A tryptophan on a β-strand, next to a helical stretch rich in acidic side chains, marks the site considered here. It belongs to a nickel-binding protein from Paraburkholderia, or possibly to one domain of that protein, and the binder is a nanobody.

The target sequence is: MSYVVVERSFPTPQSDADLSVVEDRLAACSDLHGIVWKRSVVSIDRMHMICEYEAPDAETVRKVQREGSSVFDHIWSGDVIES

The starting nanobody is: EVQLVESGGGVVQPGGSLRLSCAASGSRVRYNTMAWYRQAPGKQRELVALIKSDGSTESADSVKGRFTISRVNAKDTVYLQMNSLRPEDTALYYCYMYRERMFGDDEYWGQGTLVTVSS

This is the structural model for those sequences.
């Protein structure tokens, strides 16, 4: 299992309802591929977002994002450093 | 759509054993927290045992040493082995799946399977 980050940019500000639609669209495929949502950070202007997952690897996350027709800028693996 | 189907409940004598099964469809057991809950008449539903995605388990104090949760990921099936059954274990036993979401967590419940321990 790896920690995987997805960076997203949107052309318009995203409400919580807009973001919920994106999550719902990805849910079934994420479940089947072992992708577990951990945390998200959305910018104050609500046009940029980071989603963090535990997943088998970044390629699995990339596959699921493409199959769900989700928009992403970058997907990469990392280690968590916390306070 | 996630569905959880329990089986294996029945009537057993005190001191006996039963093995409950929960078959999951629409999601994978491997990647989710799975649990067994029970509800006796007139009581609140209570956690019996859980198994996390990493395979670690927890059990209620009232069943420690007697009940064991396990899973077979390839079958998407969770089990509860119940040994040394007592009349107070009589309850409707529910399979449960938990998933964290960005907006609200997902919880899924089975229909329940009845366990009766007759004195």
């Amino acid at each position: 299992m790896s920690y995987v980050v997805v960076e997203r940019s949107f052309p318009t500000p995203q409400s919580d309802a807009d973001l919920s639609v994106v999550e719902d669209r990805l849910a079934a495929c994420s479940d089947l591929h072992g992708i577990v949502w951990k945390r998200s950070v959305v910018s104050i202007d609500r046009m940029h977002m980071i989603c963090e997952y535990e997943a088998p690897d970044a390629e699995t996350v990339r596959k699921v994002q493409r199959e769900g027709s989700s928009v992403f800028d970058h997907i990469w693996s990392g280690d968590v450093i916390e306070s | 759509e996630v569905q959880l189907v329990e089986s294996g409940g029945g009537v057993v004598q005190p001191g006996g054993s039963l093995r409950l099964s929960c078959a999951a469809s629409g999601s994978r057991v491997r990647y989710n927290t799975m649990a067994w809950y029970r509800q006796a008449p007139g009581k609140q539903r209570e956690l019996v045992a859980l198994i996390k995605s990493d395979g670690s388990t927890e059990s209620a104090d009232s069943v420690k040493g007697r009940f064991t949760i396990s899973r077979v990921n390839a079958k998407d099936t969770v089990y509860l082995q119940m040994n040394s059954l007592r009349p107070e274990d009589t309850a409707l036993y529910y399979c449960y799946m938990y998933r964290e979401r960005m907006f609200g967590d997902d919880e899924y419940w089975g229909q329940g399977t009845l366990v009766t321990v007759s004195s």

Every structure and outcome that follows is computed, with each edit judged by how a predicted interface fares and nothing measured in a laboratory. Residues are numbered sequentially along each chain, without an antibody numbering scheme.

The starting design uses two loops. From CDR1, Arg28 rests on the target's Leu32 and Tyr31 on its Gly34. From CDR3, Arg99 and Arg101 pair with acidic helical residues, Met102 reaches the strand that carries the tryptophan, Trp37, and Phe103 lies against the start of the helix. Each round modifies the current lead, which at first is this design, and is compared with it.

Round one puts lysine in place of the binder's Arg101, which lies against the target's Glu23 and forms salt bridges with Glu23 and Asp24. The variant ranks about the same, and arginine stays. Lysine keeps the contact with Glu23 and the bridge to Asp24, while the binder's Ser27 and Asn32 pick up hydrogen bonds to the target's Asp31. Either long, positive side chain seems to suit this acidic patch.

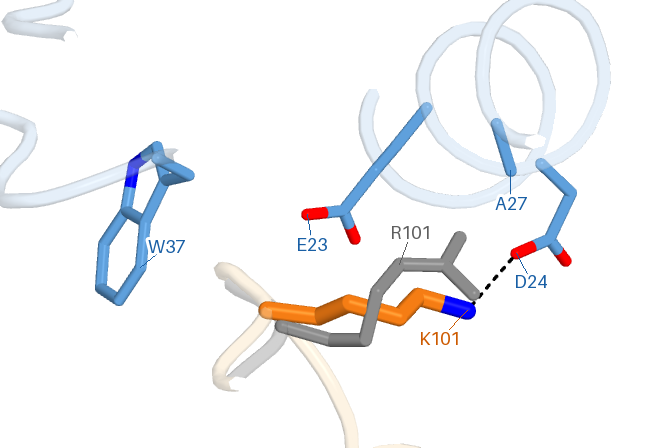
Lysine in place of Arg101 near the target's Glu23, Asp24 and Trp37, with the old side chain in gray, the new one in orange and target residues in blue. Throughout, dashed lines are the polar contacts of just the one model drawn; some don't hold up in repeat predictions, and the text doesn't count them.

Round two tries histidine in place of the binder's Arg99, which leans on the target's Asp31 and forms a salt bridge with it. The prediction is essentially unchanged, and the edit is not kept. Histidine still touches Asp31 and offers a hydrogen bond instead, which suggests that a polar partner can serve here without a full positive charge.

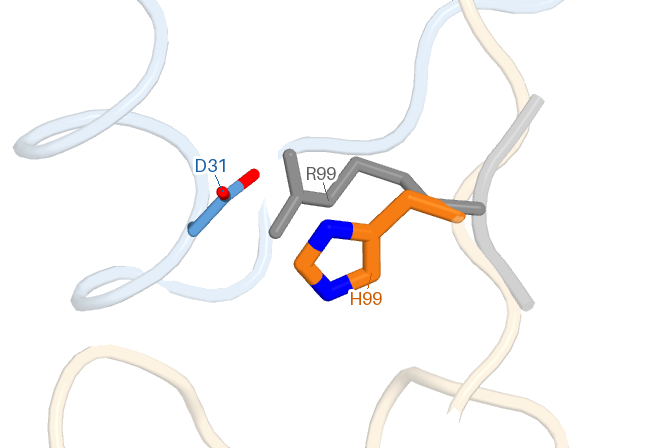
Histidine in place of Arg99, with the target's Asp31.

Round three returns to Arg101, the binder's partner for the target's Glu23 and Asp24, and substitutes tyrosine. This design comes out behind in the prediction and is dropped. No reliable binding arrangement emerges, so there are no new contacts to read. Since lysine is tolerated, the likely trouble is the loss of positive charge, or of a flexible chain able to reach the carboxylates.

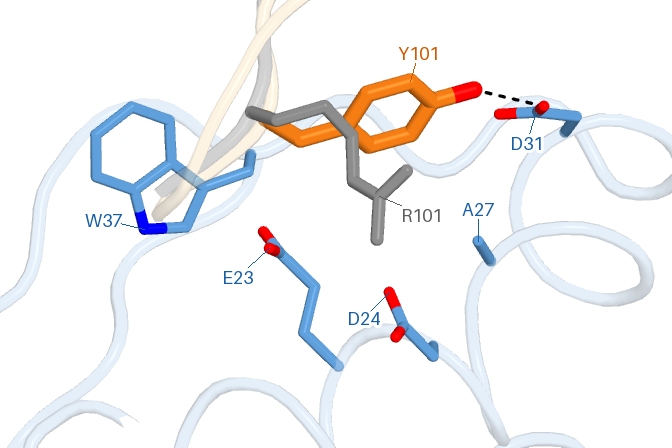
Tyrosine in place of Arg101, among the target's Glu23, Asp24, Asp31 and Trp37.

In round four, threonine goes in place of the binder's Ser27, which only grazes the target's Asp31. The variant ranks higher and becomes the current lead. Threonine makes the same glancing contact, so the contacts do not explain the gain. Its branched side chain may steady the loop while preserving the hydroxyl.

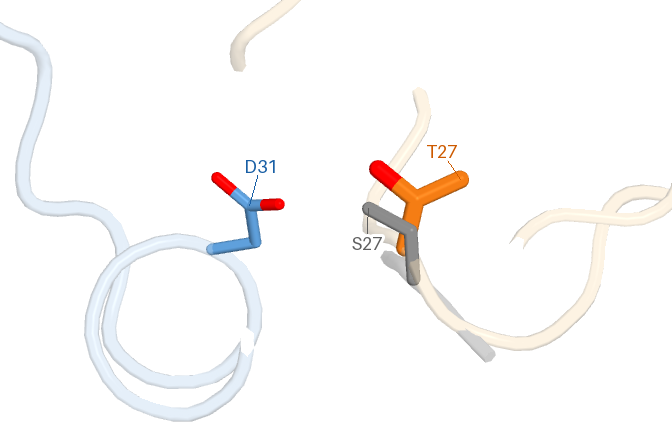
Threonine in place of Ser27, beside the target's Asp31.

Round five combines tyrosine in place of Arg99 with arginine in place of Phe103. In the current lead, Arg99 pairs with the target's Asp31, and Phe103 covers its Asp16, Leu19 and Ser20. The pair is predicted to weaken binding greatly and is discarded, with the nanobody's placement left uncertain. One edit removes a salt bridge and the other puts a charge where a nonpolar ring lay, but their effects cannot be separated.

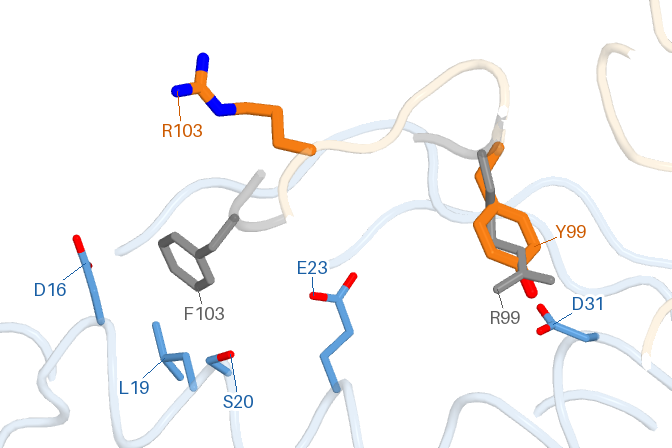
Tyrosine in place of Arg99 and arginine in place of Phe103, laid onto the earlier design's pose, with the target's Asp16, Leu19, Ser20 and Asp31.

Round six sets tryptophan in place of the binder's Arg28, whose side chain rests on the target's Leu32. The result ranks lower, and arginine remains. The variant has no dependable pose. A large, rigid ring may fit the end of the helix less easily than a slender polar chain, even with a leucine nearby.

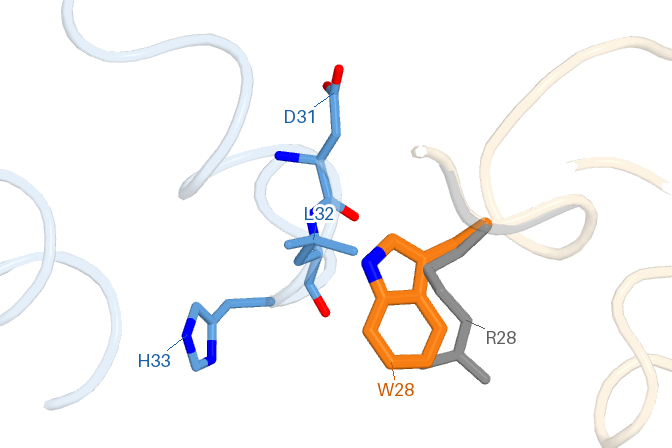
Tryptophan in place of Arg28, laid onto the earlier design's pose, near the target's Asp31, Leu32 and His33.

Round seven brings lysine in place of Arg101 together with isoleucine in place of Phe103. In the current lead, Arg101 touches the target's Glu23 and now bridges to its Asp31, while Phe103 lies on Asp16, Leu19 and Ser20. The combination is expected to enhance affinity, and both edits are carried forward.

Lys101 lies along Glu23 and pairs with Asp24. Ile103 keeps Asp16 and Ser20, gives up Leu19, and hydrogen-bonds through its backbone to Glu23. Elsewhere in the binder, Met102 settles against Glu23, Thr27 and Asn32 gain hydrogen bonds to Asp31, and Tyr31 loses a contact with the target's Met1. Both loops appear to seat more closely on the helix. Lysine alone made little difference in an earlier design, but isoleucine is never tested alone, so the credit stays with the pair.

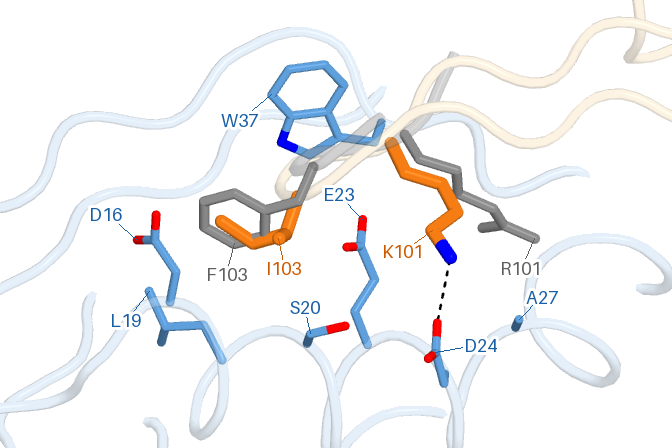
Lysine in place of Arg101 and isoleucine in place of Phe103, with the target's Asp16, Leu19, Ser20, Glu23 and Asp24.

Round eight places aspartate at the binder's Thr27, now a hydrogen-bond partner of the target's Asp31. The variant falls far behind in the prediction, and threonine is retained. No trustworthy complex results. Serine and threonine can both donate a hydrogen bond to a carboxylate, whereas aspartate would probably repel it.

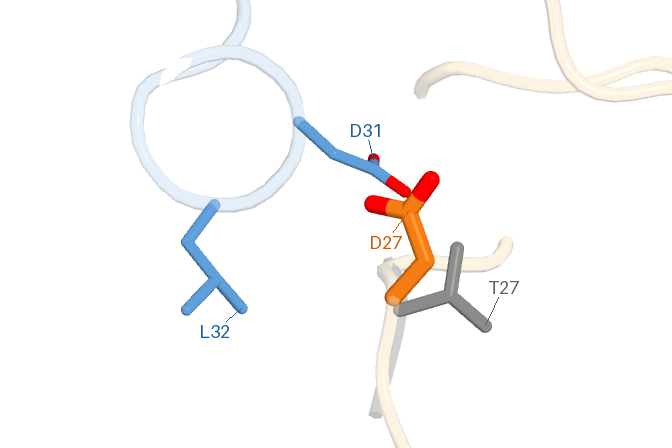
Aspartate in place of Thr27, laid onto the earlier design's pose, near the target's Asp31 and Leu32.

Round nine introduces asparagine in place of the binder's Tyr31, which sits on the target's Gly34 and Val36. It ranks better and takes over as the current lead. Asparagine still touches Val36, and it hydrogen-bonds to both the side chain and the backbone of the target's Asp31. A compact amide apparently satisfies polar groups that the ring leaves unused. The binder's Asp106 also comes close to the like-charged Asp24 of the target, without cancelling the gain.

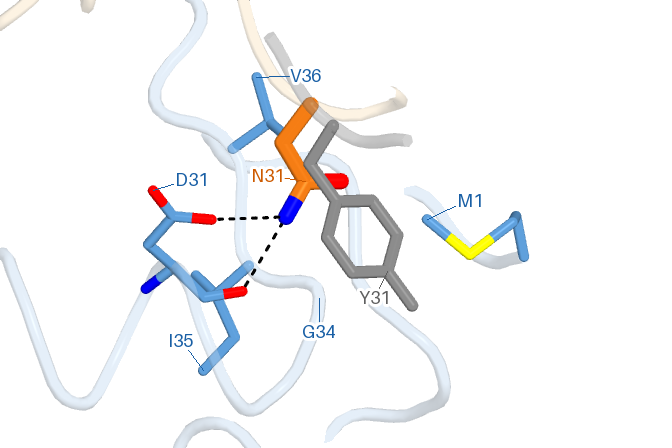
Asparagine in place of Tyr31, with the target's Asp31, Gly34 and Val36.

Round ten uses glutamine in place of the binder's Arg28, which at this stage lies on the target's Leu32 and makes a backbone hydrogen bond to its Asp31. The edit is predicted to strengthen binding and joins the current lead. Glutamine preserves both interactions and adds a hydrogen bond to the backbone of Leu32. Helix ends expose unpaired backbone groups, and this amide seems to have the right reach for one of them.

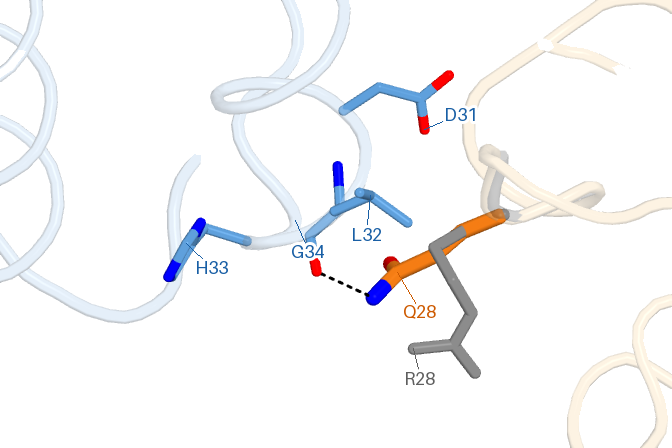
Glutamine in place of Arg28, near the target's Asp31, Leu32, His33 and Gly34.

Round eleven has aspartate in place of the binder's Glu100, which just brushes the target's Trp37. The design ranks far lower and is set aside. Aspartate actually makes fuller contact with Trp37, so no lost contact accounts for the drop. Holding the charge closer to the backbone may disturb CDR3, though that is conjecture.

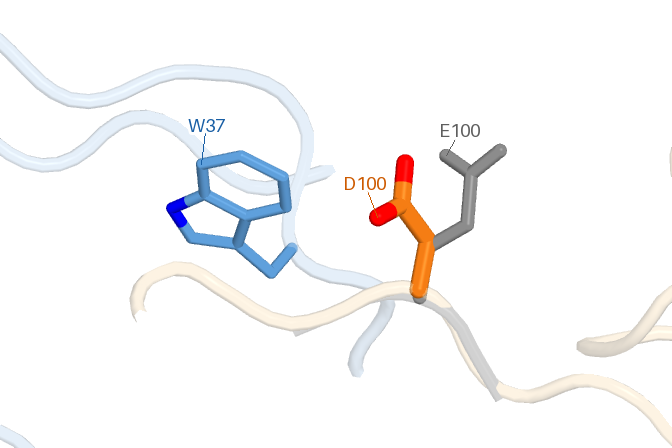
Aspartate in place of Glu100, next to the target's Trp37.

Round twelve tests valine in place of the binder's Gln28, which hydrogen-bonds to the target's Asp31 and Leu32 and lies against the leucine. This is expected to reduce affinity sharply, and glutamine stays. Valine finds no lasting contact with the target. The binder's Asn32 loses its hydrogen bond to Asp31 and Arg99 no longer rests against that residue, although Ile103 gains Leu19. The short, nonpolar side chain seems to loosen the whole arrangement around Asp31.

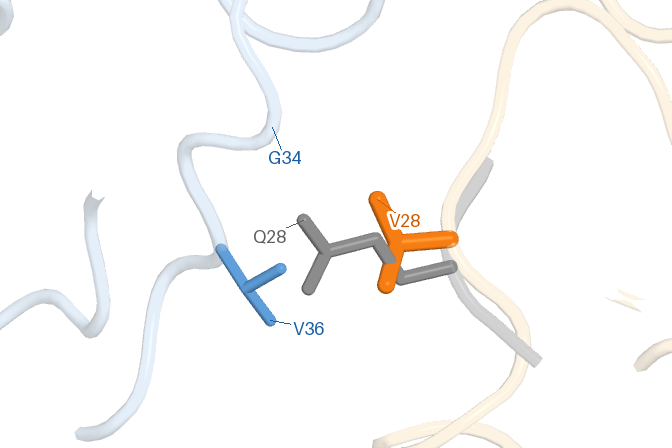
Valine in place of Gln28, with the old binder laid onto the new pose and the target's Gly34 and Val36 drawn.

Round thirteen puts aspartate in place of the binder's Asn31, which hydrogen-bonds to the target's Asp31 and touches its Val36. The variant ranks much worse and is not adopted. The new aspartate keeps Val36 but loses those hydrogen bonds and sits near the target's Glu54, another negative charge. The binder's Thr27 and Gln28 lose their hydrogen bonds too, while Met102 and Ile103 gain contact with Leu19. Because asparagine and aspartate are so similar in shape, the likely cause is the exchange of a donor for a repelling charge.

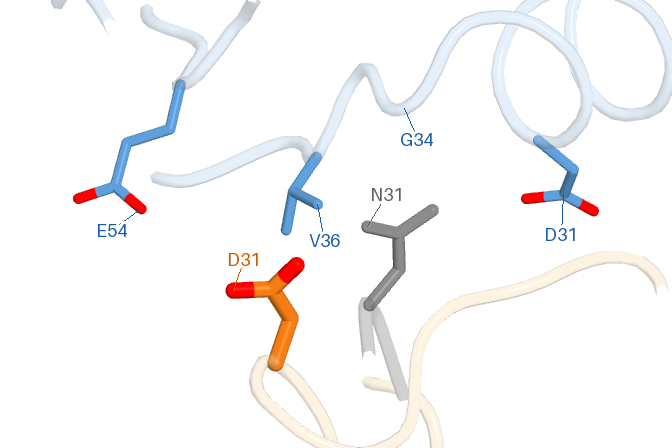
Aspartate in place of the binder's Asn31, among the target's Asp31, Gly34, Val36 and Glu54.

Round fourteen tries leucine in place of the same Asn31, the binder's link to the target's Asp31 and Val36. Predicted binding weakens greatly, so asparagine is kept. Leucine lies on Gly34 and Val36, as tyrosine did, but its side chain cannot hydrogen-bond. The binder's Gln28 loses its backbone bond to Asp31 and its packing on Leu32, and Asn32 also lets go of Asp31, while Glu100 moves against Trp37. Nonpolar contact appears to be a poor substitute for the amide.

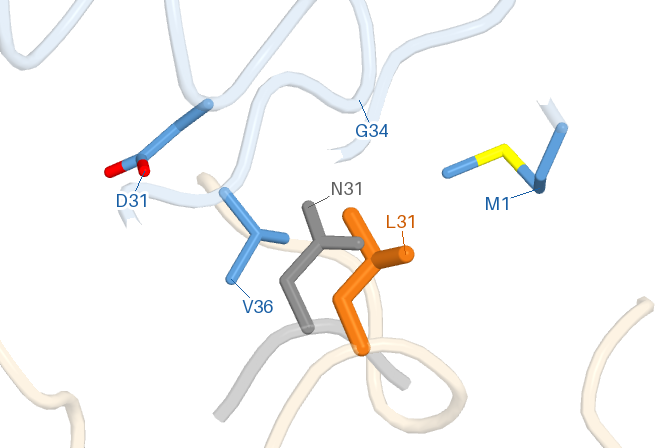
Leucine in place of the binder's Asn31, with the target's Asp31, Gly34 and Val36.

Round fifteen puts valine in place of the binder's Met102, which nestles among the target's Glu23, Trp37, Ser40 and Met49 and hydrogen-bonds to Glu23 through its backbone. The design comes out far behind in the prediction and goes no further. Its position on the target is unresolved. Valine is probably too short to fill the space that methionine occupies between helix and sheet.

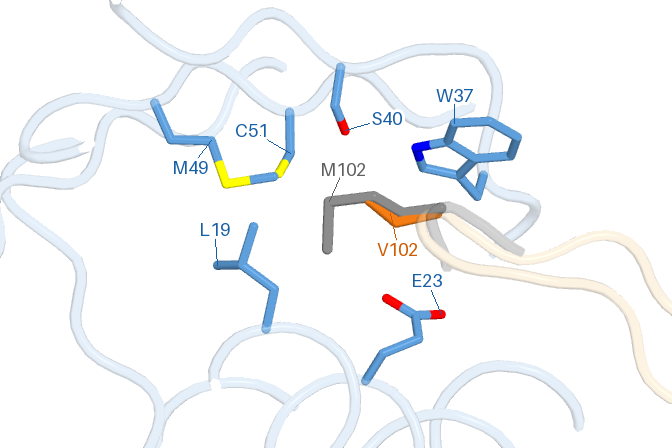
Valine in place of Met102, with the target's Glu23, Trp37, Ser40 and Met49.

In round sixteen, glutamate goes in place of the binder's Asp106, which sits close to the target's Asp24. It ranks far worse, leaving the current lead unchanged. The same like-charge approach persists, and the contacts do not explain so large a fall. The longer chain may press its charge nearer to the acidic helix.

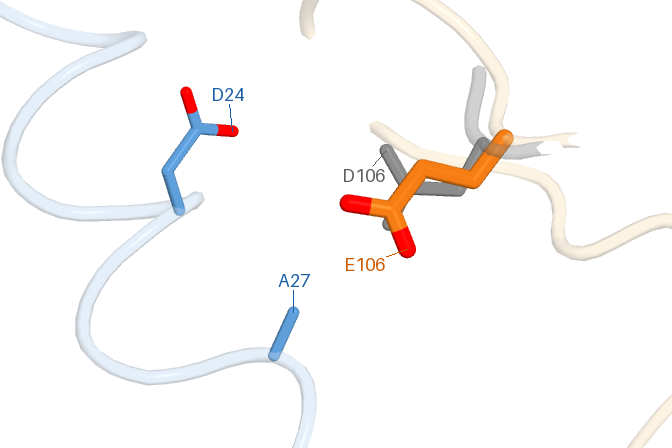
Glutamate in place of Asp106, near the target's Asp24 and Ala27.

Round seventeen pairs phenylalanine in place of Gly26 with asparagine in place of Arg99. The binder's Gly26 skims the target's Leu32, and Arg99 holds its salt bridge to Asp31. Together the edits are expected to reduce affinity greatly, and neither is kept. The prediction settles on no convincing pose. A ring could crowd CDR1 or restrict its backbone, and asparagine could fall short of Asp31, but neither edit is tested alone.

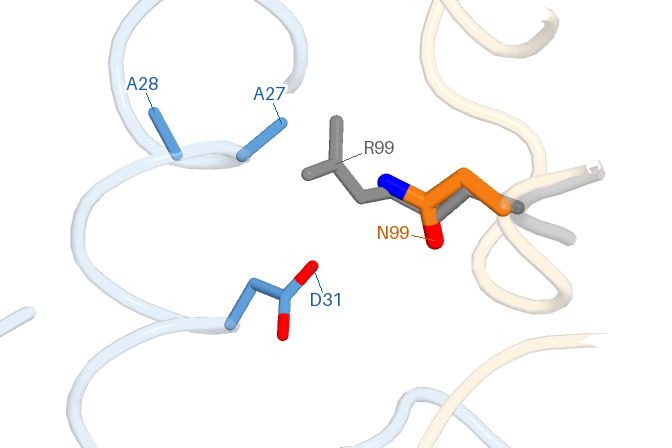
Asparagine in place of Arg99, laid onto the earlier design's pose, with the target's Ala27, Ala28 and Asp31.

Round eighteen places histidine at the binder's Glu100, at the edge of the target's Trp37. The variant ranks much lower, and glutamate remains. Histidine touches Trp37 just as lightly, but the binder's Asn31 and Asn32 each lose a hydrogen bond to the target's Asp31 and Gln28 no longer rests on Leu32, while Met102 and Ile103 gain Leu19. With both aspartate and histidine faring poorly, Glu100 may matter more for the shape of the loop than for direct contact.

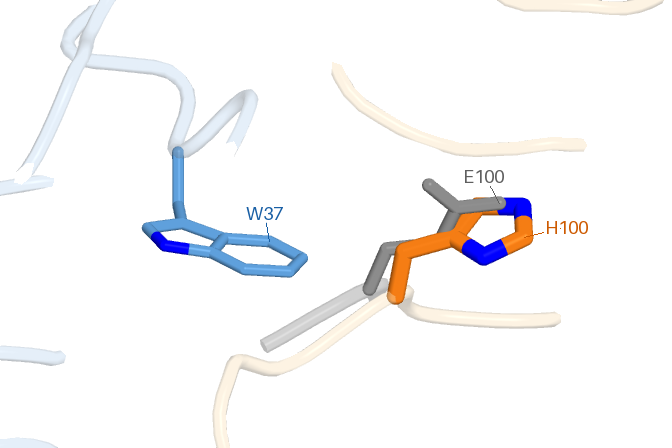
Histidine in place of Glu100, beside the target's Trp37.

Round nineteen sets leucine in place of Gln28, the binder's hydrogen-bonding partner for the target's Asp31 and Leu32. Binding is predicted to weaken markedly, and the edit is dropped. Leucine only skirts Asp31 and Gly34. As with valine, the binder's Asn32 loses its bond to Asp31 and Arg99 its packing there, while Ile103 gains Leu19, and this time Glu100 also meets Trp37. Tryptophan, valine and leucine all do poorly here, which points to a need for a flexible chain with a polar tip.

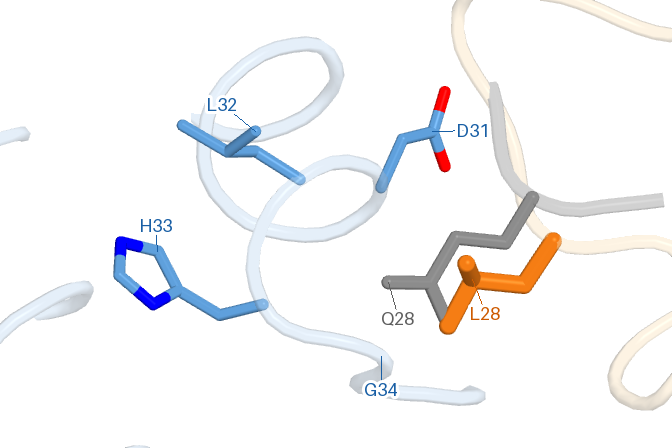
Leucine in place of Gln28, near the target's Asp31, Leu32, His33 and Gly34.

The best design overall is the one reached in round ten. It carries threonine in place of Ser27, glutamine in place of Arg28, asparagine in place of Tyr31, lysine in place of Arg101 and isoleucine in place of Phe103. It ranks far better than the starting nanobody, and its interface is predicted with confidence.

Its sequence is: EVQLVESGGGVVQPGGSLRLSCAASGTQVRNNTMAWYRQAPGKQRELVALIKSDGSTESADSVKGRFTISRVNAKDTVYLQMNSLRPEDTALYYCYMYREKMIGDDEYWGQGTLVTVSS

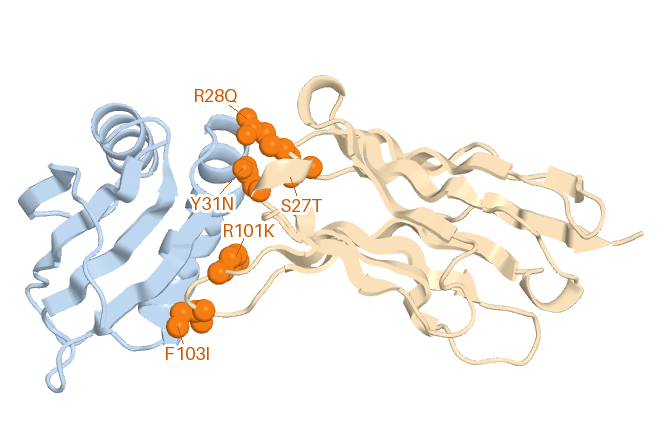
The whole final complex, with the target in pale blue, the binder in pale orange and the side chains that differ from the start as orange spheres.

For this target, the predictions favor a binder that surrounds the target's Asp31 and the neighboring end of the helix with hydrogen-bond partners. In CDR1 that means threonine at position 27, glutamine at 28 and asparagine at 31, supported by Asn32. From CDR3, Arg99 adds a salt bridge, although histidine does about as well in the starting design. The rest of CDR3 is best served by a long positive side chain at 101 for the target's Glu23 and Asp24, and by methionine at 102 to reach its Trp37, Ser40 and Met49. Isoleucine at 103, against the target's Asp16 and Ser20, is favored in company with Lys101.

The predictions disfavor negative charge at binder positions 27 and 31, nonpolar or aromatic side chains at 28, leucine in place of Asn31, tyrosine at 101 and a short side chain at 102. They also favor keeping Glu100 and Asp106, where even swapping one acid for the other is costly. Extra contact with the target's Leu19 or Trp37 does not make up for a loosened network around its Asp31.